# Designing a minibinder for ribosome-binding factor A

The target is ribosome-binding factor A from Brockia lithotrophica, a member of a bacterial protein family that helps the small ribosomal subunit mature.

Target sequence: MGKVRAMRVAEGIRREVGELLLRGVKDPRLKHFHVTRVEVSQDLSVARVHVGFLGPEAEEAAAFAALERAAGFFRSEVGKVLGLRHAPEIRFHLDPSARHSQRIQELLREVREEASASPGFAQDSQEPERGTFEEPHG

The starting design is a three-helix minibinder of 75 residues.

Starting sequence: QNFSRRDRRVFEAFEGLGAELLRQSKAQGIPITRNLLRRFRGALLEERRDQGSSLPDRVVRRRHRRIERRLRAAQ

Predicted complex (target, then binder):
Amino acid sequence: MGKVRAMRVAEGIRREVGELLLRGVKDPRLKHFHVTRVEVSQDLSVARVHVGFLGPEAEEAAAFAALERAAGFFRSEVGKVLGLRHAPEIRFHLDPSARHSQRIQELLREVREEASASPGFAQDSQEPERGTFEEPHG
Amino acid sequence: QNFSRRDRRVFEAFEGLGAELLRQSKAQGIPITRNLLRRFRGALLEERRDQGSSLPDRVVRRRHRRIERRLRAAQ
Repeated sequence: MGKVRAMRVAEGIRREVGELLLRGVKDPRLKHFHVTRVEVSQDLSVARVHVGFLGPEAEEAAAFAALERAAGFFRSEVGKVLGLRHAPEIRFHLDPSARHSQRIQELLREVREEASASPGFAQDSQEPERGTFEEPHG
Repeated sequence: QNFSRRDRRVFEAFEGLGAELLRQSKAQGIPITRNLLRRFRGALLEERRDQGSSLPDRVVRRRHRRIERRLRAAQ
């Protein structure tokens, strides 16, 4: 029933929260967040705003807590800009994409360091040398 | 087939980790070898633990093999 309306509100929230994170907040800890997706309930009462964090890992928890404390500010601004009589409650969720990138980066670094420590030792599959010779045994 | 919401989140995380592996290995010129895929399986097991999922190891290994196939096909 309200799927199209919820999708339109979600896109508006995504755009507005993204703008606020770039320009509209004064807390420097919030500058490292970006919106990855927004889901709005069909009755338009709750918006789940998924955010990724691209700042230092040690700062992530404190920054996310600050973002959660600012939810009322985001709700108010969203309501104003979208002209909503009853703006949805804004609930933030951390998107693990940045954590996944970090985990893979570390894994690849370990592989690289392993190769550097033992150059030429990454021959797990052996191929027959040219010049073997005379008898292919089955 | 009747996986919990937490289990589905784990499967989504596995897909994200696989996509990142492909992207970063290409960017750095690191081939996807058997050794790298073995280490990747360890990363999947850690992700399951971090998400608090009770998925059995055999399910994780099945998903690992599925992702491995796609990584090889994309290379």

Its first two helices lie against the target helix running from Arg99 to Glu114, where hydrophobic Ile104, Leu107 and Leu108 sit among charged and polar neighbours. Every structure here is predicted, and every verdict on binding is computed from those structures rather than measured.

Each trial is compared with the reference, the best design so far. Replaced residues belong to the binder, and their contact partners to the target.

## Trial 1

Problem: Gly16→Leu and Glu20→Trp alter helix 1, and Ala43→Leu helix 2. Gly16 grazes His100, Glu20 hydrogen-bonds to Ser101 and touches Ile104, and Ala43 rests on Arg103. Claim: the variant binds better than the starting design. Agree or disagree?

Solution: Agree; predicted binding is far better, and this becomes the reference. In a shifted pose, Leu16 packs against Thr36, Ser97 and His100. Trp20 contacts Leu54, His100, Ser101 and Ile104 and hydrogen-bonds to the Ser97 backbone, while Leu43 reaches Leu107. The larger hydrophobic side chains probably fill empty space, though their contributions cannot be separated.

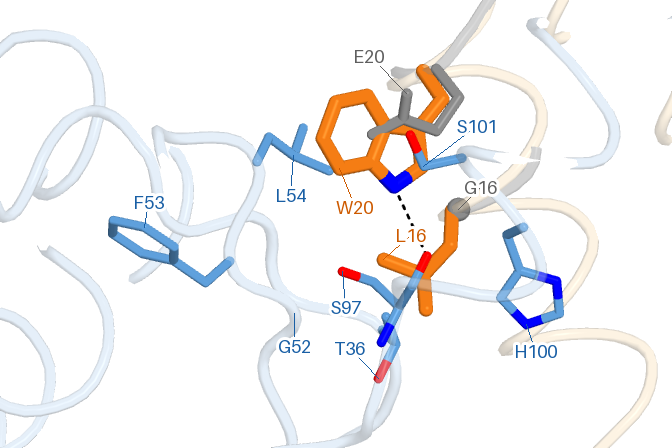
Glu20→Trp and Gly16→Leu near target Thr36, Leu54, Ser97 and His100, with old side chains gray, new ones orange and target residues blue. Each close-up shows one of several predicted models, with close polar atoms joined by dashes; the description keeps to bonds found in a majority of the models.

## Trial 2

Problem: Asp50, in helix 2, forms a salt bridge with Arg103. Would Asp50→Phe likely compromise the binder's hold?

Solution: Yes, the predicted hold weakens, and Asp50 stays. Phe50 lies against Arg99, but the salt bridge goes, as do backbone hydrogen bonds from binder Trp20 and Gln24 to the target. A ring apparently compensates poorly for an acid beside these arginines.

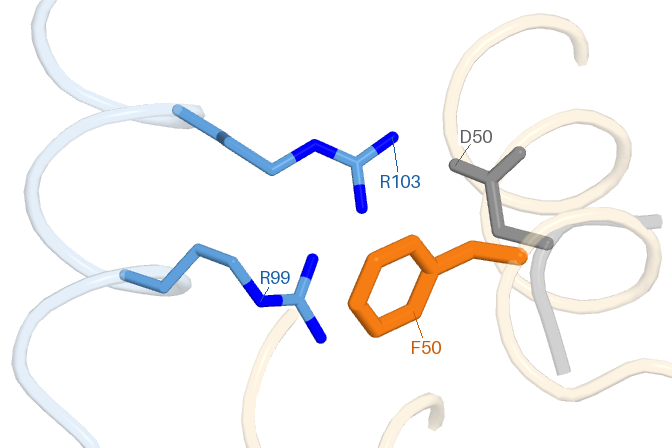
Asp50→Phe beside target Arg99 and Arg103.

## Trial 3

Problem: Asn2 hydrogen-bonds to Lys3, Leu43 packs against Arg103 and Leu107, and Arg69 in helix 3 has no lasting partner. Label Asn2→Gln, Leu43→Tyr and Arg69→Gln together: beneficial, detrimental or neutral.

Solution: Detrimental, with far worse predicted binding, so none is kept. The variant cannot be placed reliably on the target. Tyrosine may be too bulky at position 43, but the other replacements could contribute.

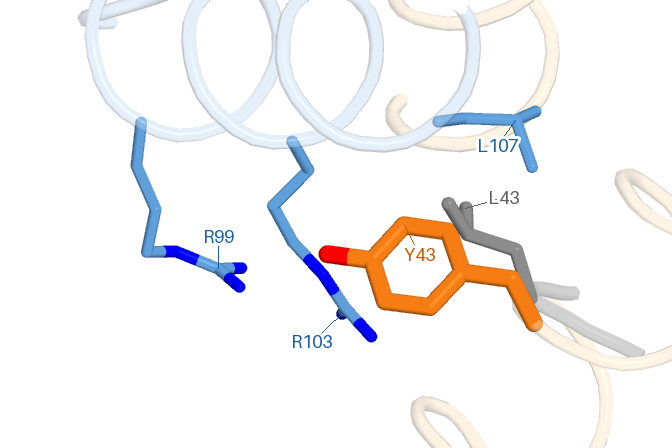
Leu43→Tyr with target Arg99, Arg103 and Leu107.

## Trial 4

Problem: Ala13, in helix 1, just brushes His100. Claim: the Ala13→Ser variant binds better than the reference. Agree or disagree?

Solution: Disagree; it is predicted to bind worse and is set aside. Ser13 hydrogen-bonds to His100, but binder Gln24 loses its hydrogen bonds to Ser101 and Gln105. In this setting, the local gain seems to cost more farther along the helix.

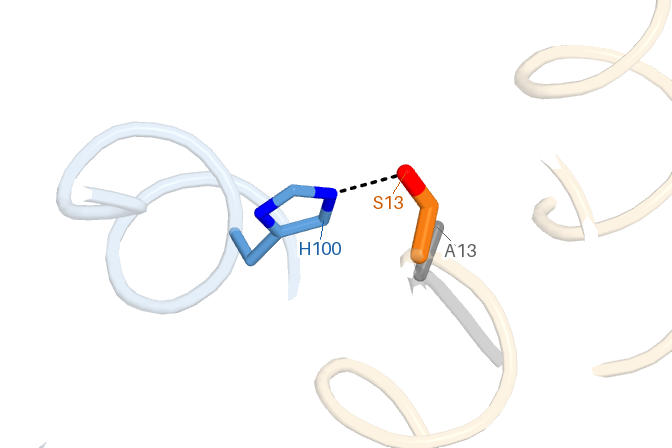
Ala13→Ser next to target His100.

## Trial 5

Problem: In helix 1, Arg5 has no stable partner, Ala13 brushes His100, and Leu17 packs against His100 and Ile104. Would Arg5→Glu, Ala13→Ser and Leu17→Tyr together likely compromise the hold?

Solution: Unlikely; the predicted hold tightens, making this the reference. Glu5 pairs with Arg37, despite nearby Glu39. Ser13 hydrogen-bonds to Arg99 and His100. Tyr17 keeps leucine's contacts, adds Arg103 and hydrogen-bonds to Arg99. These gains apparently outweigh the salt bridges to Arg103 lost by binder Glu47 and Asp50. Since Ser13 alone was unfavorable, the benefit presumably depends on one or both companions.

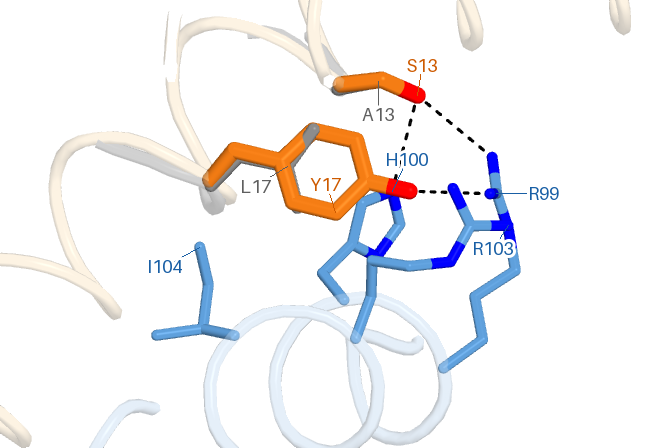
Leu17→Tyr and Ala13→Ser among target Arg99, His100, Arg103 and Ile104.

## Trial 6

Problem: Leu16 nestles against Thr36, Ser97 and His100. Choose one label for Leu16→Ala: beneficial, detrimental or neutral.

Solution: Detrimental; predicted binding falls sharply, and Leu16 stays. Alanine reaches only His100, the binder moves, and its Glu5 parts from Arg37. This lone replacement suggests that leucine's bulk anchors helix 1 between the target's strand and helix.

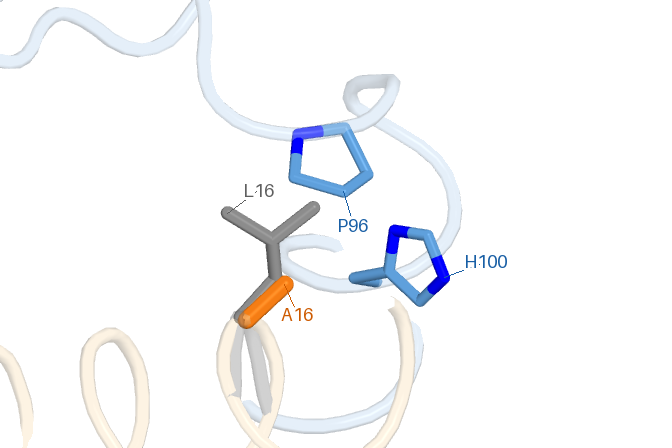
Leu16→Ala near target Pro96 and His100.

## Trial 7

Problem: Terminal Gln1 grazes Met7, Ala19 in helix 1 packs against His34 and Leu54, and Arg70 in helix 3 grazes His34. Claim: Gln1→Leu, Ala19→Asn and Arg70→Glu give a better binder. Agree or disagree?

Solution: Disagree; predicted binding is far worse, and the reference stands. Asn19 hydrogen-bonds to His34 but leaves Leu54, while Leu1 and Glu70 find no lasting partners. The pose changes, breaking binder Glu5's salt bridge. A polar group may fit poorly beside Leu54, though this trial cannot isolate that.

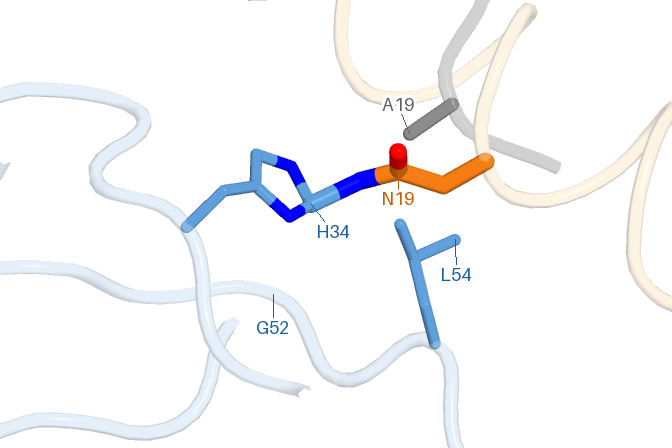
Ala19→Asn by target His34, Gly52 and Leu54.

## Trial 8

Problem: Arg8 in helix 1 lies against the similarly charged Arg37, Ala19 touches His34 and Leu54, and Arg65 in helix 3 has no regular contact. Would Arg8→Gln, Ala19→Gly and Arg65→Tyr likely compromise the hold?

Solution: Yes, severely in the prediction, so all are dropped. None of the new residues keeps a target contact, and the binder shifts. Glycine removes a packing methyl group and tends to destabilize helices, which may outweigh any relief of charge repulsion.

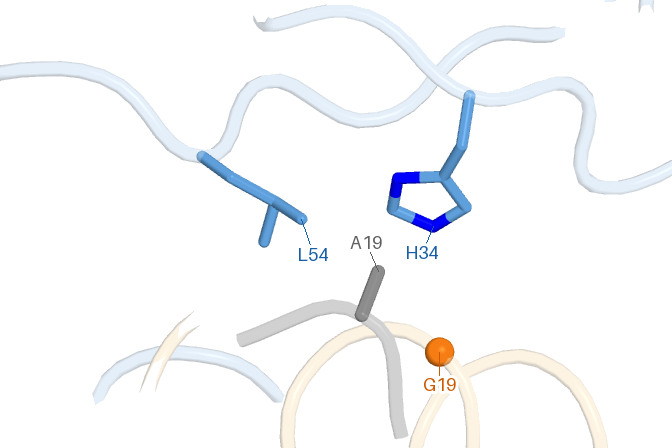
Ala19→Gly opposite target His34 and Leu54.

## Trial 9

Problem: Glu5 pairs with Arg37, Leu36 in helix 2 packs against Leu107 and Leu108, and Arg62 in helix 3 has no stable partner. Are Glu5→Gln, Leu36→Glu and Arg62→Lys together beneficial, detrimental or neutral?

Solution: Detrimental; predicted binding is far poorer, and none is retained. No dependable pose emerges. Putting a charge against two leucines is a plausible cause, and neutralizing Glu5 also removes a salt bridge.

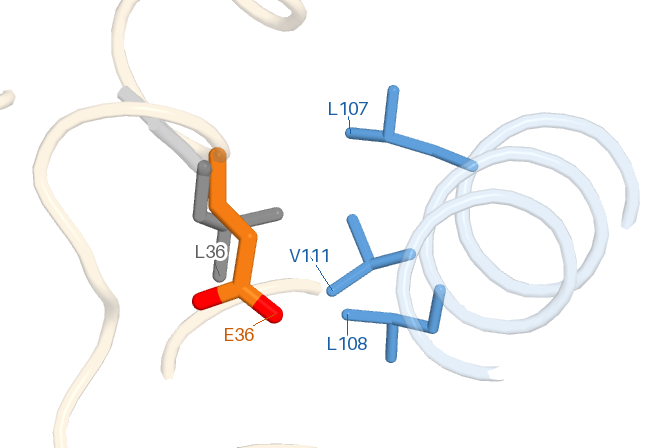
Leu36→Glu facing target Leu107, Leu108 and Val111.

## Trial 10

Problem: Glu12 in helix 1 touches Thr36 and pairs with Arg37, but lies near acidic Asp95. In helix 2, Asn35 hydrogen-bonds to Glu114 and Gln51 skims Arg99. Claim: Glu12→Lys, Asn35→Ser and Gln51→Met improve on the reference. Agree or disagree?

Solution: Disagree; predicted binding worsens, and the reference holds. Lys12 pairs with Asp95 and reaches His50, but now brings positive charge beside Arg37. Ser35 loses the Glu114 bond, Met51 still only skims Arg99, and binder Ser13 releases Arg99. The lost hydrogen bonds may matter as much as the charge reversal.

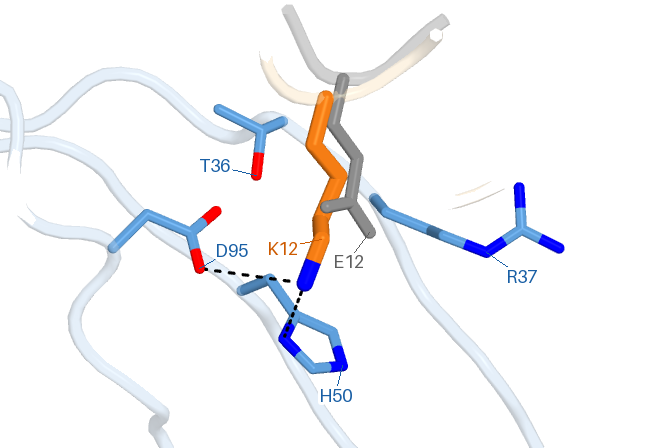
Glu12→Lys amid target Thr36, Arg37, His50 and Asp95.

## Trial 11

Problem: Gln28 in helix 1 hydrogen-bonds to Arg112, Glu46 in helix 2 pairs with Arg103, and Arg70 grazes His34. Would Gln28→Trp, Glu46→Asp and Arg70→His likely compromise the hold?

Solution: Yes, the modelled hold is far weaker, and the variant is discarded. Trp28 packs against Gln105, Leu108 and Arg112, but shorter Asp46 scarcely reaches Arg103 and His70 has no steady partner. The pose shifts, and binder Trp20, Arg23 and Gln24 lose hydrogen bonds. The added packing may come at the expense of helix 1's fit.

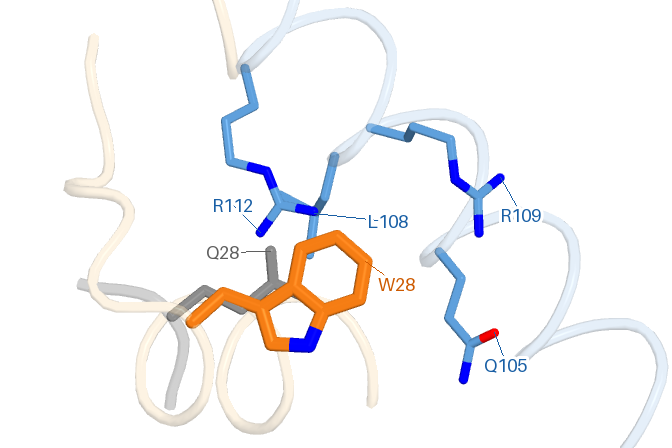
Gln28→Trp alongside target Gln105, Leu108 and Arg112.

## Trial 12

Problem: In helix 1, Ser13 hydrogen-bonds to Arg99 and His100, Leu16 contacts Thr36, Ser97 and His100, and Arg23 hydrogen-bonds to His32 and the Leu54 backbone. Label Ser13→Tyr, Leu16→Arg and Arg23→His together: beneficial, detrimental or neutral.

Solution: Detrimental by a wide predicted margin, so the reference remains. The binder has no trustworthy placement. A large ring at 13 and a charge at 16 may disrupt close packing, while histidine is shorter than the arginine it replaces.

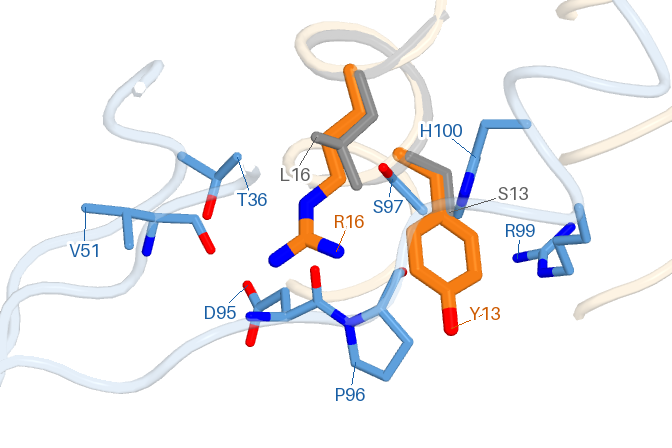
Leu16→Arg and Ser13→Tyr near target Thr36, Ser97, Arg99 and His100.

## Trial 13

Problem: Tyr17 hydrogen-bonds to Arg99 and packs against His100, Arg103 and Ile104. Arg23 engages His32 and Leu54, while Arg58 in helix 3 has no lasting contact. Claim: Tyr17→Pro, Arg23→Lys and Arg58→Tyr give a better binder. Agree or disagree?

Solution: Disagree; predicted binding is much worse, and none carries forward. The complex is too uncertain to assign contacts. Proline is the leading suspect, since it removes the ring and interrupts backbone hydrogen bonding within helix 1.

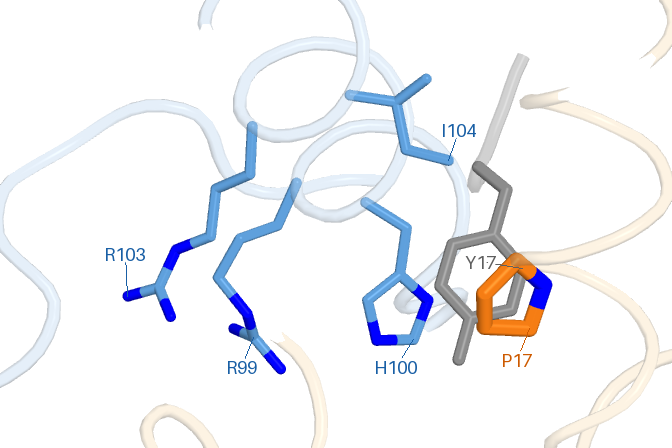
Tyr17→Pro with target Arg99, His100, Arg103 and Ile104.

## Trial 14

Problem: Glu12 rests on Thr36, between oppositely charged Arg37 and similarly charged Asp95. Would Glu12→Ala likely compromise the hold?

Solution: Unlikely; the hold is predicted to tighten, and this becomes the reference. Ala12 only brushes Thr36 and Asp95. The salt bridge goes, but so do the repulsion from Asp95 and binder Arg8's close approach to Arg37. Either charge at 12 faces a like-charged neighbour, so a small, neutral, helix-favoring residue may suit it better.

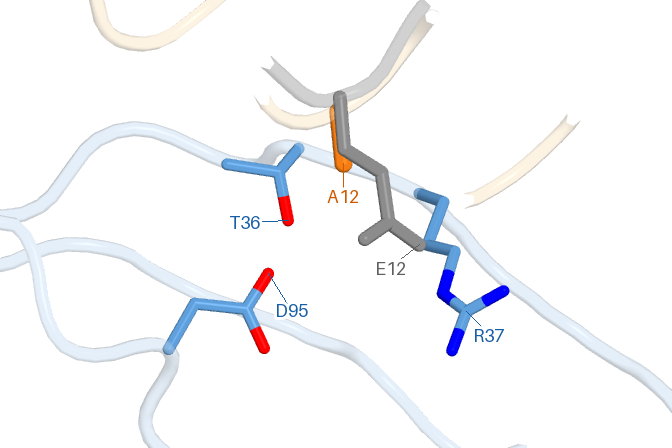
Glu12→Ala beside target Thr36, Arg37 and Asp95.

## Trial 15

Problem: Glu47, in helix 2, forms a salt bridge with Arg99. Is Glu47→Trp beneficial, detrimental or neutral?

Solution: Detrimental; predicted binding drops steeply, and Glu47 stays. Trp47 packs against His100, Arg103 and Ile104, but the pose shifts, Arg99 loses its bonds to binder positions 47 and 13, and binder Glu5 leaves Arg37. The ring probably crowds a surface that binder Tyr17 already covers.

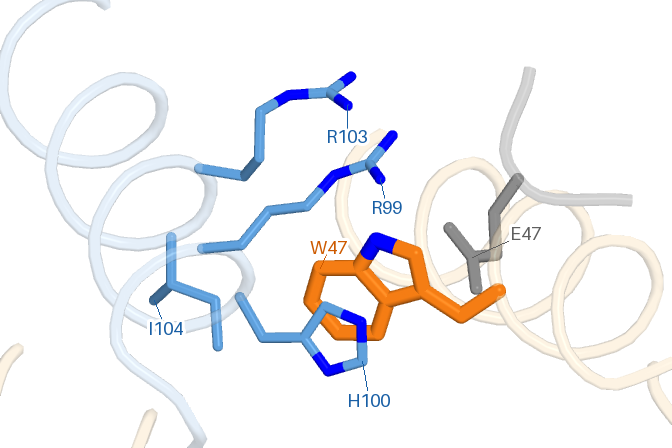
Glu47→Trp against target Arg99, His100, Arg103 and Ile104.

## Trial 16

Problem: Tyr17 bonds to Arg99 and touches His100, Arg103 and Ile104. Ala19 meets His34 and Leu54, and Arg38 in helix 2 has no stable partner. Claim: Tyr17→Trp, Ala19→Met and Arg38→Ser improve on the reference. Agree or disagree?

Solution: Disagree; predicted binding is far worse, and the reference stands. Trp17 loses Arg99 and Arg103, Met19 gains no new partners, and Ser38 stays out of contact. Binder Trp20 also loses its bond to the Ser97 backbone. Losing tyrosine's hydroxyl and adding bulk may both contribute.

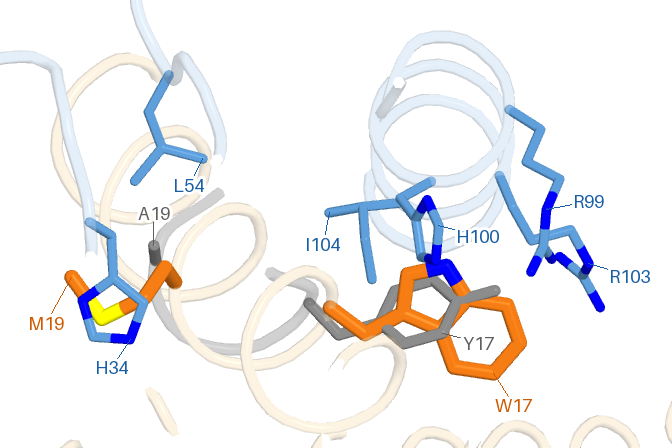
Tyr17→Trp and Ala19→Met near target His34, Leu54, Arg99 and Arg103.

## What the target wants

The best design comes from trial 14 and carries Arg5→Glu, Glu12→Ala, Ala13→Ser, Gly16→Leu, Leu17→Tyr, Glu20→Trp and Ala43→Leu. Its interface is confidently modelled, and its predicted binding far exceeds that of the start.

Final sequence: QNFSERDRRVFASFELYGAWLLRQSKAQGIPITRNLLRRFRGLLLEERRDQGSSLPDRVVRRRHRRIERRLRAAQ

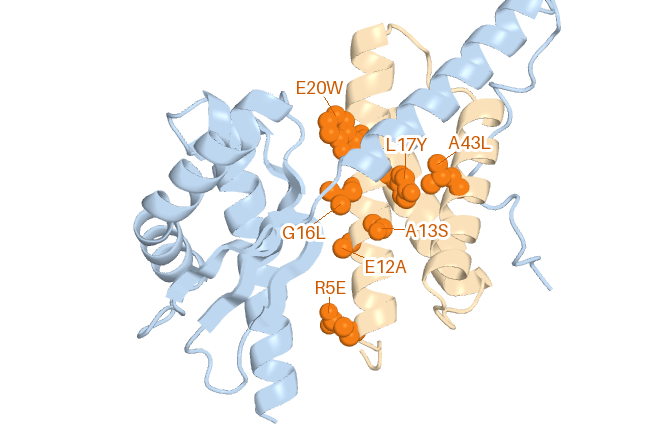
The final complex, with the target pale blue, the binder pale orange and side chains that differ from the start as orange spheres.

The predictions favor a hydrophobic centre with well-matched side chains. Binder Leu16 and Trp20 span the target from Thr36 and Leu54 to His100, while Tyr17 combines packing with a hydrogen bond to Arg99. Binder Leu21, Leu36 and Phe40 cover target Ile104, Leu107 and Leu108, and Leu43 rests on Arg103.

Around that centre, they favor acids at binder positions 5, 46 and 47, facing target Arg37, Arg103 and Arg99, and polar Arg23, Gln24 and Gln28 for hydrogen bonds. Small residues suit binder positions 12, 13 and 19, although serine at 13 is favored only alongside Glu5 and Tyr17.

The clearest things to avoid, each tested alone, are shrinking binder Leu16 to alanine and trading Glu47 or Asp50 for an aromatic ring. Combined replacements also caution, less decisively, against charges in the hydrophobic centre and proline or glycine in helix 1. Throughout, a new contact is worth weighing against the contacts it displaces.